# Antibody mutations against a bacterial TNase-like protein

Our target was a bacterial TNase-like domain-containing protein: MDGRGLGAFVERVSDGDTLELVYSLEFGIVRRARARLIGVDTAETFGRAPGSTERVDGERQAAFVRDWVAAGVTPPRQAWPFVALVHGADKYGRDLVDLVRVRDGRSLVADLVAAFPSVAQGARLAGSG

We began with this antibody Fv, numbered sequentially along each chain: VH: QVQLQQSGAELVKPGASVKLSCKASGYFDDDSHFYWVKQRPGQGLEWIGEIFNSKDVANFNEKFKSKATLTVDKSSSTAYMQLSSLTSEDSAVYYCTRGPIAAYWGQGTLVTVSA VL: DIQMTQSPASLSVSVGETVTITCRASENINNQVAWYQQKQGKSPQLLVYASDKLGDGVPSRFSGSGSGTQYSLKINSLQSEDFGSYYCQHYFNTPFTFGGGTKLEIK

Predicted complex (target, then binder):
């Protein structure tokens, strides 16, 4: 299961490390999954006061992820513009993933950590799941 | 494909106000994070401020805090910037951008303040 | 506010040459720097972010480098379409200030 690559489409970015994905499976079957980016911990946006430092940081990180995903679907169109590398699931049933952008081979986790270095530190200490 | 469509050029008199718009379309247009940038003719780029599509939460360059008002209409994915008490120093092209790193830019709106 | 001191202000070069443009931040910006190209009469276009990550569709003759307070944009084997203005910008904290720009002109 770990490191398995599935053709993927992103339906929603809930926050900077939480996504709603559609995977391509055999025989034209698709699977919808809630996913968490492996190895990162972005600032929370849900339940936070508008304008708070944590909310603003979370919104910027989520905006980066949305724009990164959007760059992957720029023409020419592809049915499955990403490969989801699935590394198991967390205790909440979310797949632990990285996304690889088919058009250029870039990793979402790597690019997010490069753009916002602070997101990697919390994820390196994740142990309780 | 993300697109940002800005409103048309404005010719206005000193002391007036103008309201510029920037409509996002394409992938995730309902969750846009907008920046605004000023460029006077032959000059460099100045960051004005930012606003989140989901809330009317804005941060400004202090230089522009009394000049610019930022709002967003989430239902139309459109950001607005109102410039008040216009002077000749406000004559410029104004760009909107999307994202914390400006990967997507509108075409710019020329504002000319002329007596 | 963090100031971005960009140099040179202008540069006259020939096609095929290699160009380096620099930006100094007034404090550590932890690689949170972007570079933009602006051709005459056009909107700016992202070239580089995170100090050394290329924007989507950007040719590999562009590269970024640097850390801390010192950052550079390099253009190898300059093409005729590369003439225009270049700006650095930090996105470490607000305001996200730009450098003063570098006008790249044909010699």
């Amino acid at each position: 299961m770990d490191g398995r690559g599935l053709g993927a489409f992103v339906e929603r970015v809930s926050d900077g490390d939480t996504l709603e994905l559609v995977y391509s499976l055999e025989f034209g079957i698709v699977r919808r999954a809630r996913a968490r980016l492996i190895g990162v911990d972005t600032a929370e946006t849900f339940g936070r006061a508008p304008g708070s430092t944590e909310r603003v940081d979370g919104e910027r990180q989520a905006a980066f992820v949305r724009d990164w995903v959007a760059a992957g679907v720029t023409p020419p169109r592809q049915a499955w513009p990403f490969v989801a590398l699935v590394h198991g699931a967390d205790k909440y049933g979310r797949d632990l993933v990285d996304l690889v952008r088919v058009r250029d081979g870039r990793s979402l986790v790597a690019d997010l950590v490069a753009a916002f270095p602070s997101v990697a530190q919390g994820a390196r200490l994740a142990g309780s799941g | 494909q993300v697109q940002l469509q800005q409103s048309g050029a404005e010719l206005v008199k000193p002391g007036a106000s103008v309201k510029l718009s920037c409509k996002a379309s394409g992938y995730f247009d309902d969750d846009s994070h907008f920046y605004w940038v000023k460029q006077r003719p032959g000059q460099g780029l100045e960051w004005i401020g930012e606003i989140f599509n989901s809330k009317d939460v804005a941060n400004f360059n202090e230089k522009f805090k009394s000049k610019a008002t930022l709002t967003v209409d989430k239902s139309s994915s459109t950001a607005y910037m109102q410039l008040s008490s216009l002077t000749s120093e406000d004559s410029a092209v104004y760009y909107c951008t999307r994202g914390p790193i400006a990967a997507y830019w509108g075409q710019g709106t020329l504002v000319t303040v002329s007596a | 506010d963090i100031q971005m001191t960009q140099s040179p202000a202008s540069l006259s070069v020939s096609v095929g040459e290699t160009v380096t443009i620099t930006c100094r931040a007034s404090e550590n910006i932890n690689n949170q720097v972007a570079w933009y190209q602006q051709k005459q009469g056009k909107s700016p276009q992202l070239l580089v972010y995170a100090s050394d990550k290329l924007g989507d569709g950007v040719p590999s003759r562009f590269s970024g480098s640097g850390s801390g307070t010192q950052y550079s944009l390099k253009i190898n084997s300059l093409q005729s379409e590369d003439f225009g203005s270049y700006y650095c910008q930090h996105y470490f904290n607000t305001p996200f200030t730009f450098g003063g720009g570098t006008k790249l002109e044909i010699k």

Every structure and binding effect here was computed, and nothing was measured.

## Trial 1: Light-chain Y91W

Light-chain Y91W left predicted affinity about level, so the starting design remained our reference. In CDR-L3, tyrosine had only grazed the target's Ala115, whereas tryptophan hydrogen-bonded to its backbone and packed against it and Phe116. But light-chain Tyr49 lost its hold on Ala115, perhaps cancelling the gain.

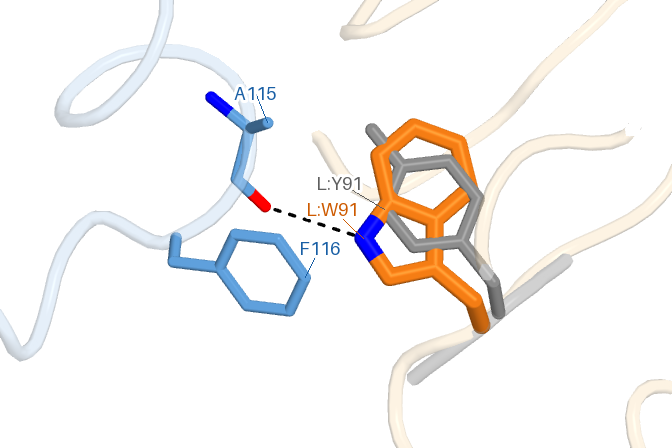
Light-chain Y91W near Ala115 and Phe116, with the old side chain gray, the new one orange and target residues blue. In every panel, a dashed line is a polar contact in that particular model; the text goes by what most predictions agree on, which may be fewer bonds.

## Trial 2: Heavy-chain Y27N

Heavy-chain Y27N made binding far less likely, by the model. This CDR-H1 tyrosine had covered the target's Phe9, Val69, Ala70 and Val73 and hydrogen-bonded to the Val10 backbone. With asparagine, no reliable complex emerged. A small polar side chain probably could not cover that hydrophobic patch.

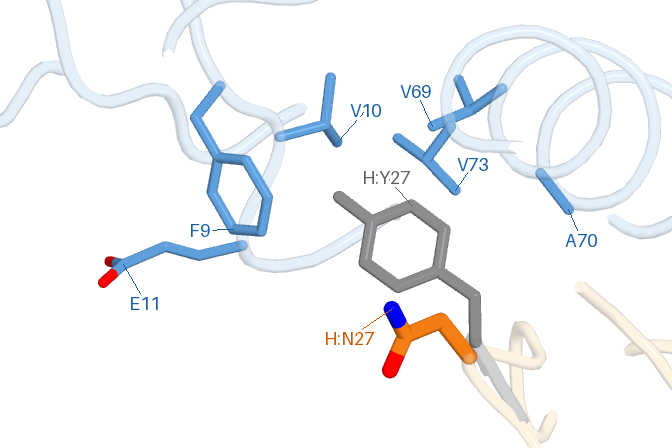
Heavy-chain Y27N overlaid on the earlier pose, near target Phe9, Val10, Val69 and Val73.

## Trial 3: Heavy-chain F52Y + R98D

The calculation strongly disfavored heavy-chain F52Y + R98D. Phe52 in CDR-H2 had rested on the target's Val56, Glu59 and Arg60, while Arg98 in CDR-H3 formed a salt bridge with its Asp67. The variant's placement was uncertain. Aspartate facing aspartate suggested repulsion, though the added hydroxyl might also have mattered.

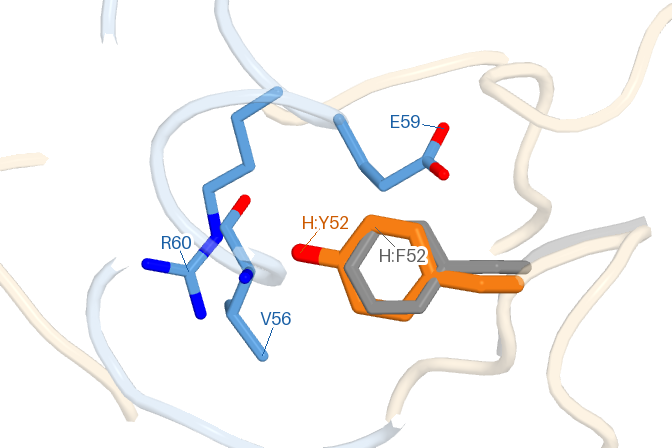
Heavy-chain F52Y overlaid on the earlier pose, beside target Val56, Glu59 and Arg60.

## Trial 4: Heavy-chain D29F

With heavy-chain D29F, the modelled interaction got weaker. Neither side chain at this CDR-H1 position touched the target consistently, and heavy-chain Gln1 even gained contact with the target's Thr74. The contacts did not explain the decline.

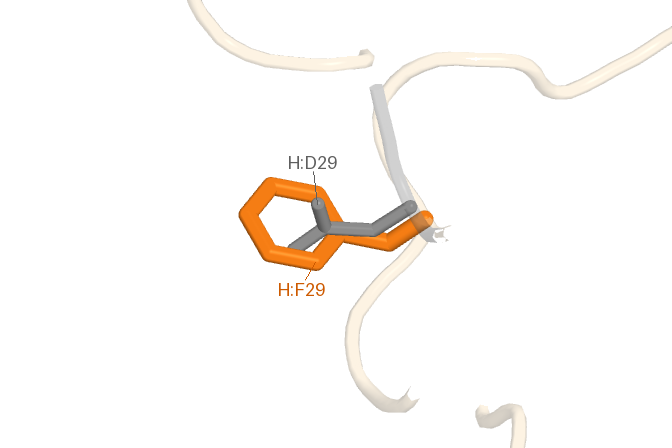
Heavy-chain D29F, with no target residue near enough to draw.

## Trial 5: Heavy-chain F28T + H33A

Heavy-chain F28T + H33A sharply decreased predicted affinity. In CDR-H1, Phe28 had lain against the target's Arg12, Val13, Arg66 and Val69, and His33 against its Arg60 and Ala63. The model could not place the variant with confidence, plausibly because losing both rings removed too much packing surface.

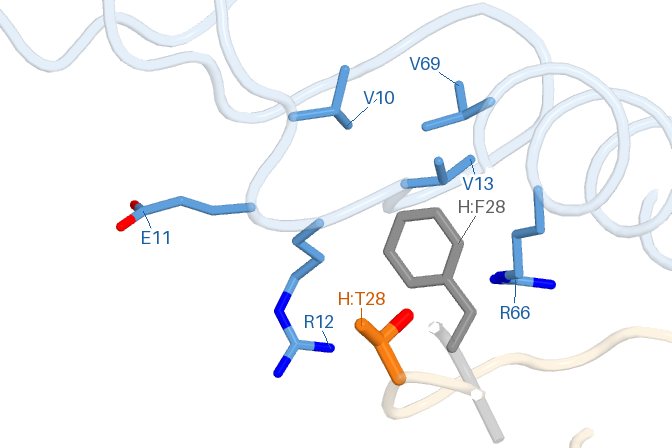
Heavy-chain F28T overlaid on the earlier pose, near target Arg12, Val13, Arg66 and Val69.

## Trial 6: Light-chain K53I

Light-chain K53I increased predicted affinity and became the reference. This CDR-L2 position packed against the target's Ala114 before and after, and light-chain Tyr91 now reached its Phe116. Isoleucine may have suited the alanine better, while removing a positive charge near the target's Arg106.

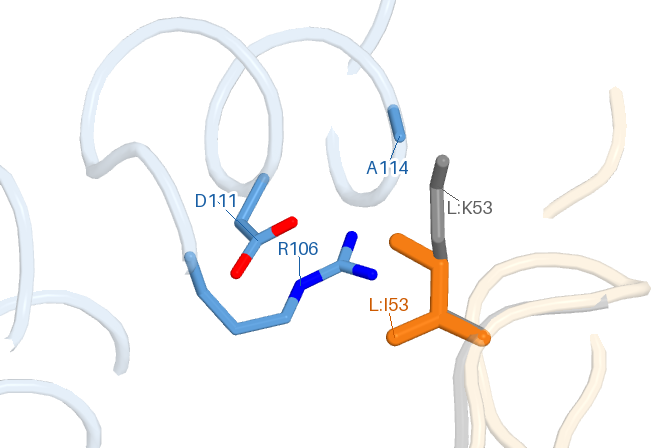
Light-chain K53I beside target Arg106, Asp111 and Ala114.

## Trial 7: Heavy-chain E50M + light-chain T94S

Heavy-chain E50M + light-chain T94S was much less likely to bind, by the model. Glu50 in CDR-H2 had formed a salt bridge with the target's Arg60, which Thr94 in CDR-L3 merely brushed. No dependable pose remained. I suspected the lost charge pairing, although neither mutation was tested alone.

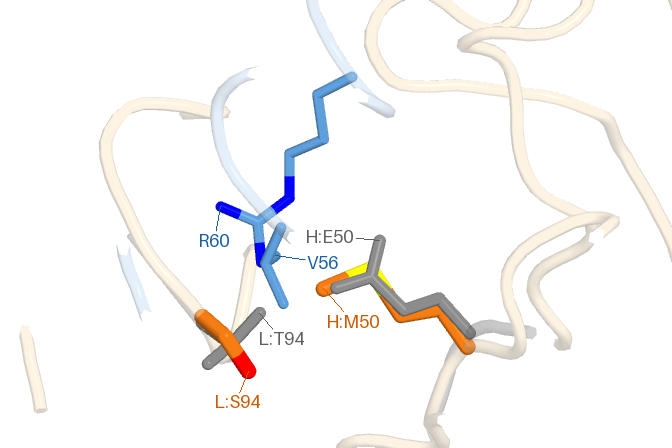
Heavy-chain E50M + light-chain T94S overlaid on the earlier pose, near target Val56 and Arg60.

## Trial 8: Heavy-chain Y27A + light-chain D56G

For heavy-chain Y27A + light-chain D56G, the modelled interaction got far weaker. Alanine removed the ring covering the target's Phe9 and Val69, while glycine removed a CDR-L2 charge near its similarly charged Asp104. The pose was again unresolved. Given trial 2, losing the tyrosine seemed the likelier cause.

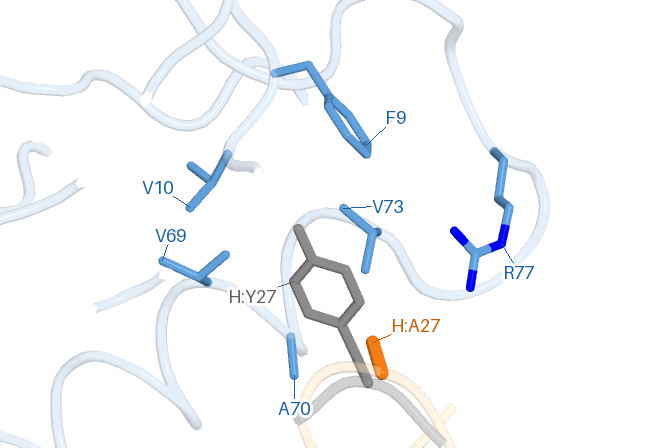
Heavy-chain Y27A with target Phe9, Val10, Val69, Val73 and Arg77.

## Trial 9: Heavy-chain R98K + Y104K

Heavy-chain R98K + Y104K was heavily disfavored by the calculation. Both CDR-H3 residues had met the target's Asp67, arginine through a salt bridge and tyrosine through packing. The lysines yielded no trustworthy arrangement, suggesting that positive charge alone could not replace those broad, flat groups.

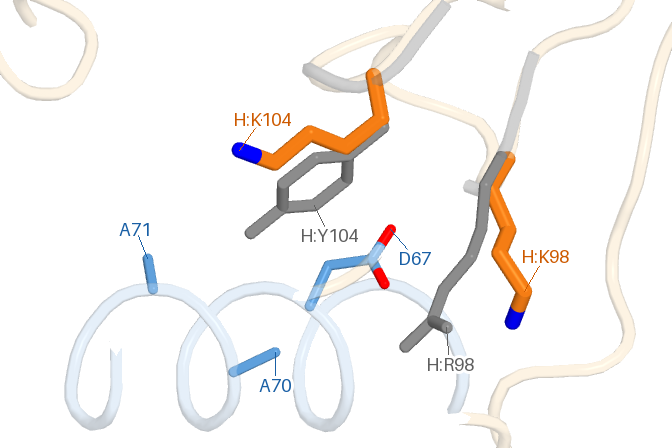
Heavy-chain R98K + Y104K overlaid on the earlier pose, near target Asp67, Ala70 and Ala71.

## Trial 10: Heavy-chain K55S + P100V

Heavy-chain K55S + P100V strengthened the modelled interaction, and we carried both forward. In CDR-H3, Val100 kept proline's contacts with the target's Arg60 and Phe116 but gave up Ala63 and Phe64. In CDR-H2, Lys55 had made no lasting contact, while serine skimmed the target's Pro50, Arg55 and Glu59.

Nearby, heavy-chain Ser54 gained a hydrogen bond to Glu59, and heavy-chain Val57 reached the target's Gly51. Perhaps this loop settled closer, but I could not assign credit to either mutation.

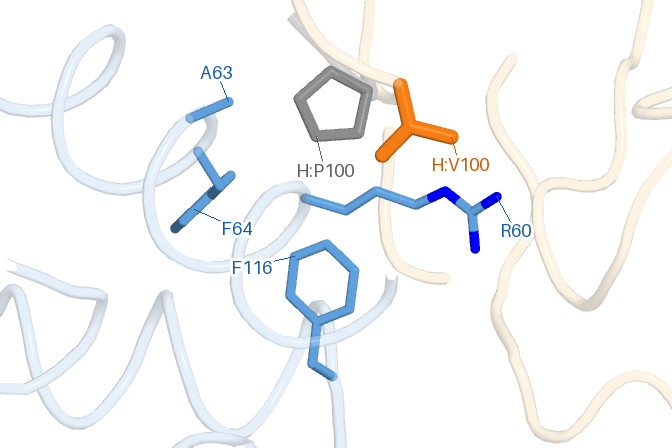
Heavy-chain P100V among target Arg60, Ala63, Phe64 and Phe116.

## Trial 11: Light-chain L54H + F96I

The calculation favored light-chain L54H + F96I, which became the reference. In CDR-L2, Leu54 had scarcely met the target's Arg106, whereas His54 hydrogen-bonded to it through its own backbone. In CDR-L3, Ile96 largely gave up phenylalanine's packing on the target's Arg60.

Light-chain Thr94 now hydrogen-bonded to Arg60, heavy-chain His33 did so to Glu59, and light-chain Tyr91 packed on Ala115. These gains may have outweighed packing lost by heavy-chain Phe52, Val57 and Val100.

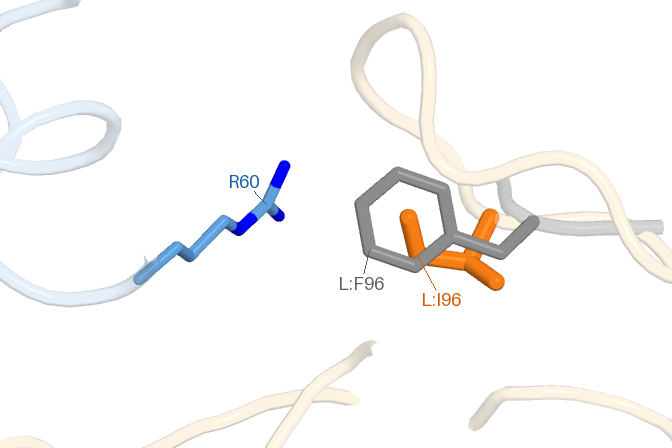
Light-chain F96I next to target Arg60.

## Trial 12: Heavy-chain S54G + G99Y

Predicted affinity fell steeply with heavy-chain S54G + G99Y. Glycine gave up Ser54's hydrogen bonds to the target's Arg55 and Glu59. In CDR-H3, Tyr99 packed on the target's Ala63, Phe64 and Asp67, where glycine had made little contact, and light-chain Tyr91 left Ala115. Lost bonds or crowding could have been responsible.

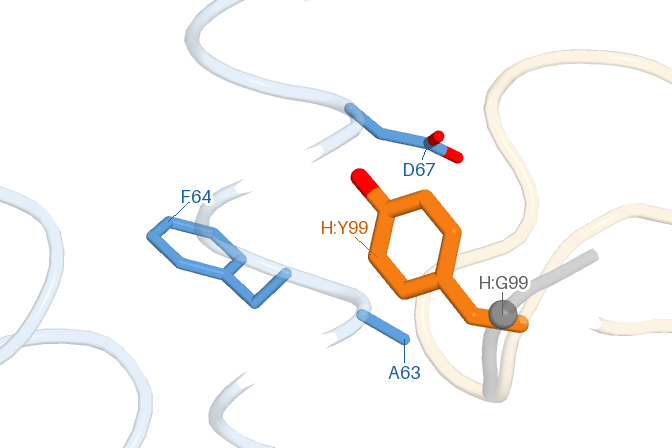
Heavy-chain G99Y beside target Ala63, Phe64 and Asp67.

## Trial 13: Heavy-chain S55L + R98A

By the model, heavy-chain S55L + R98A was far less likely to bind. Leu55 added packing on the target's Arg55 and Glu59, but Ala98 lost the Asp67 salt bridge, and heavy-chain His33 let go of Glu59. The extra packing apparently could not make up for those polar partners.

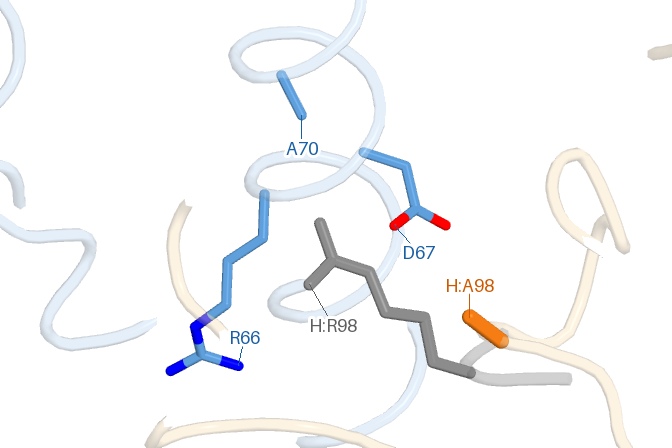
Heavy-chain R98A near target Arg66, Asp67 and Ala70.

## Trial 14: Heavy-chain F28E + Y104R

Heavy-chain F28E + Y104R weakened the modelled interaction. The pose shifted, and Glu28 traded phenylalanine's broad packing for a salt bridge with the target's Arg77. Arg104 lost tyrosine's contacts with the target's Asp67 and Ala70, while heavy-chain Tyr27 left Phe9, Val10 and Val69. The new charge pair seemed a poor exchange.

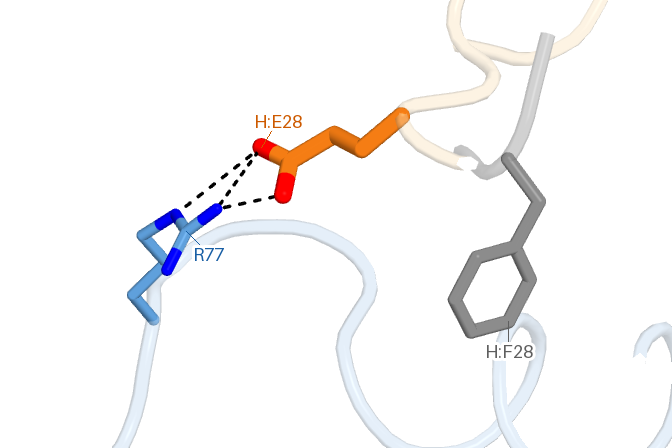
Heavy-chain F28E and target Arg77, with the old binder overlaid on the new pose.

## Trial 15: Heavy-chain S54T + light-chain G55A

Heavy-chain S54T + light-chain G55A made little difference to predicted affinity, so the reference stayed. Threonine's hydroxyl kept the bond to the target's Glu59, though not Arg55. In CDR-L2, position 55 remained out of contact, and light-chain His54 lost its bond to Arg106. Those lost bonds appeared dispensable here.

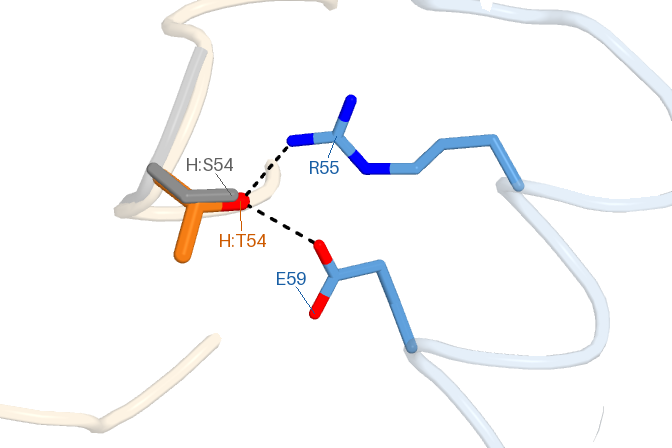
Heavy-chain S54T beside target Arg55 and Glu59.

## Trial 16: Light-chain A50P + T94P

The calculation disfavored light-chain A50P + T94P. In CDR-L2, proline loosened alanine's contact with the target's Ala114. Pro94 packed on the target's Arg60 but lacked threonine's hydrogen bond. Light-chain Ile53 gained packing, while His54 lost its bond to Arg106. The rigid prolines may have distorted these loops.

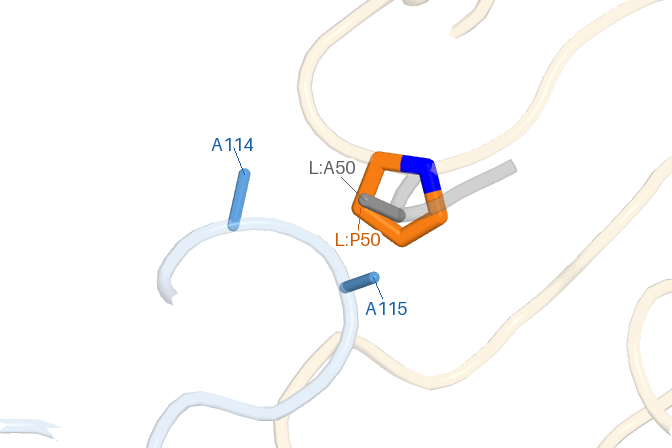
Light-chain A50P near target Ala114 and Ala115.

## Trial 17: Heavy-chain F28Q + F52L

Heavy-chain F28Q + F52L decreased predicted affinity. Leu52 preserved packing on the target's Val56 and Glu59. Gln28 gave up the ring's contacts, instead touching the target's Val73 and hydrogen-bonding to its Val10 backbone. Heavy-chain Tyr27 moved from Phe9, Val10 and Val69 to Asp67, so disruption of this aromatic pair seemed the likelier cost.

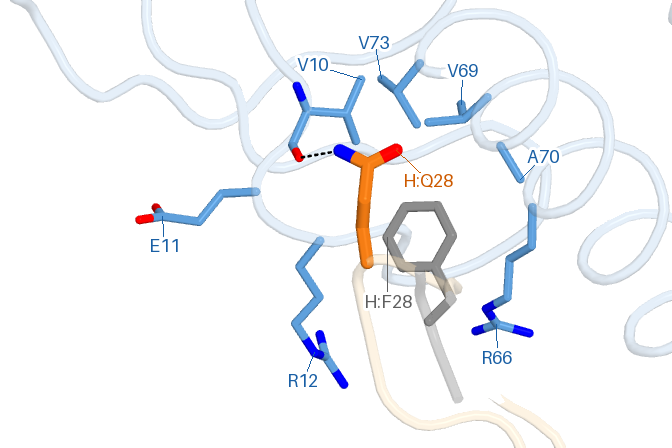
Heavy-chain F28Q near target Val10, Arg12, Arg66, Val69 and Val73.

## What this target wants from a binder

The best design came from trial 11, combining heavy-chain K55S + P100V with light-chain K53I + L54H + F96I. Its modelled interface was confident, and its predicted affinity was far above the start.

Its sequence was: VH: QVQLQQSGAELVKPGASVKLSCKASGYFDDDSHFYWVKQRPGQGLEWIGEIFNSSDVANFNEKFKSKATLTVDKSSSTAYMQLSSLTSEDSAVYYCTRGVIAAYWGQGTLVTVSA VL: DIQMTQSPASLSVSVGETVTITCRASENINNQVAWYQQKQGKSPQLLVYASDIHGDGVPSRFSGSGSGTQYSLKINSLQSEDFGSYYCQHYFNTPITFGGGTKLEIK

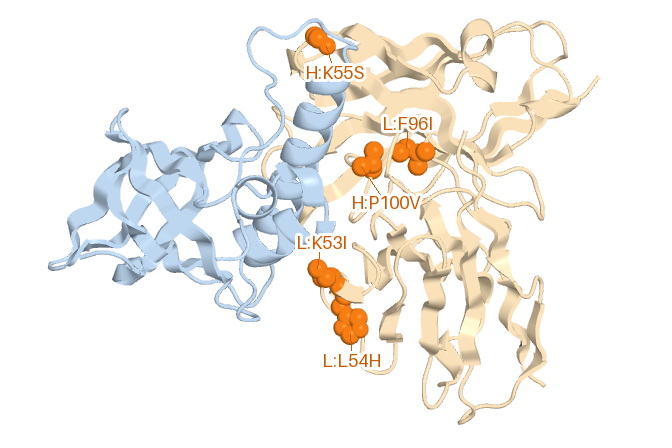
The final complex, with the target pale blue, the binder pale orange and side chains changed from the start as orange spheres.

The predictions favored aromatic rings at heavy-chain 27 and 28, covering the target's Phe9–Val13 strand and the helix around Val69. Along that helix, they favored heavy-chain Arg98 and Tyr104 against Asp67, acidic Glu50 against Arg60, and His33 and a small hydroxyl side chain at 54 against Glu59. Most of this evidence came from paired mutations, with only Tyr27 tested alone.

On the light chain, the calculation preferred hydrophobic isoleucine to lysine at 53, near the target's Ala114. The best model also placed light-chain Tyr91 against Ala115 and Phe116, and Thr94 against Arg60.

The predictions argued against shrinking the CDR-H1 rings or making them polar, breaking the heavy-chain salt bridges, putting phenylalanine at heavy-chain 29, or pairing prolines at light-chain 50 and 94. New contacts elsewhere did not rescue models that had lost those anchoring rings or charges.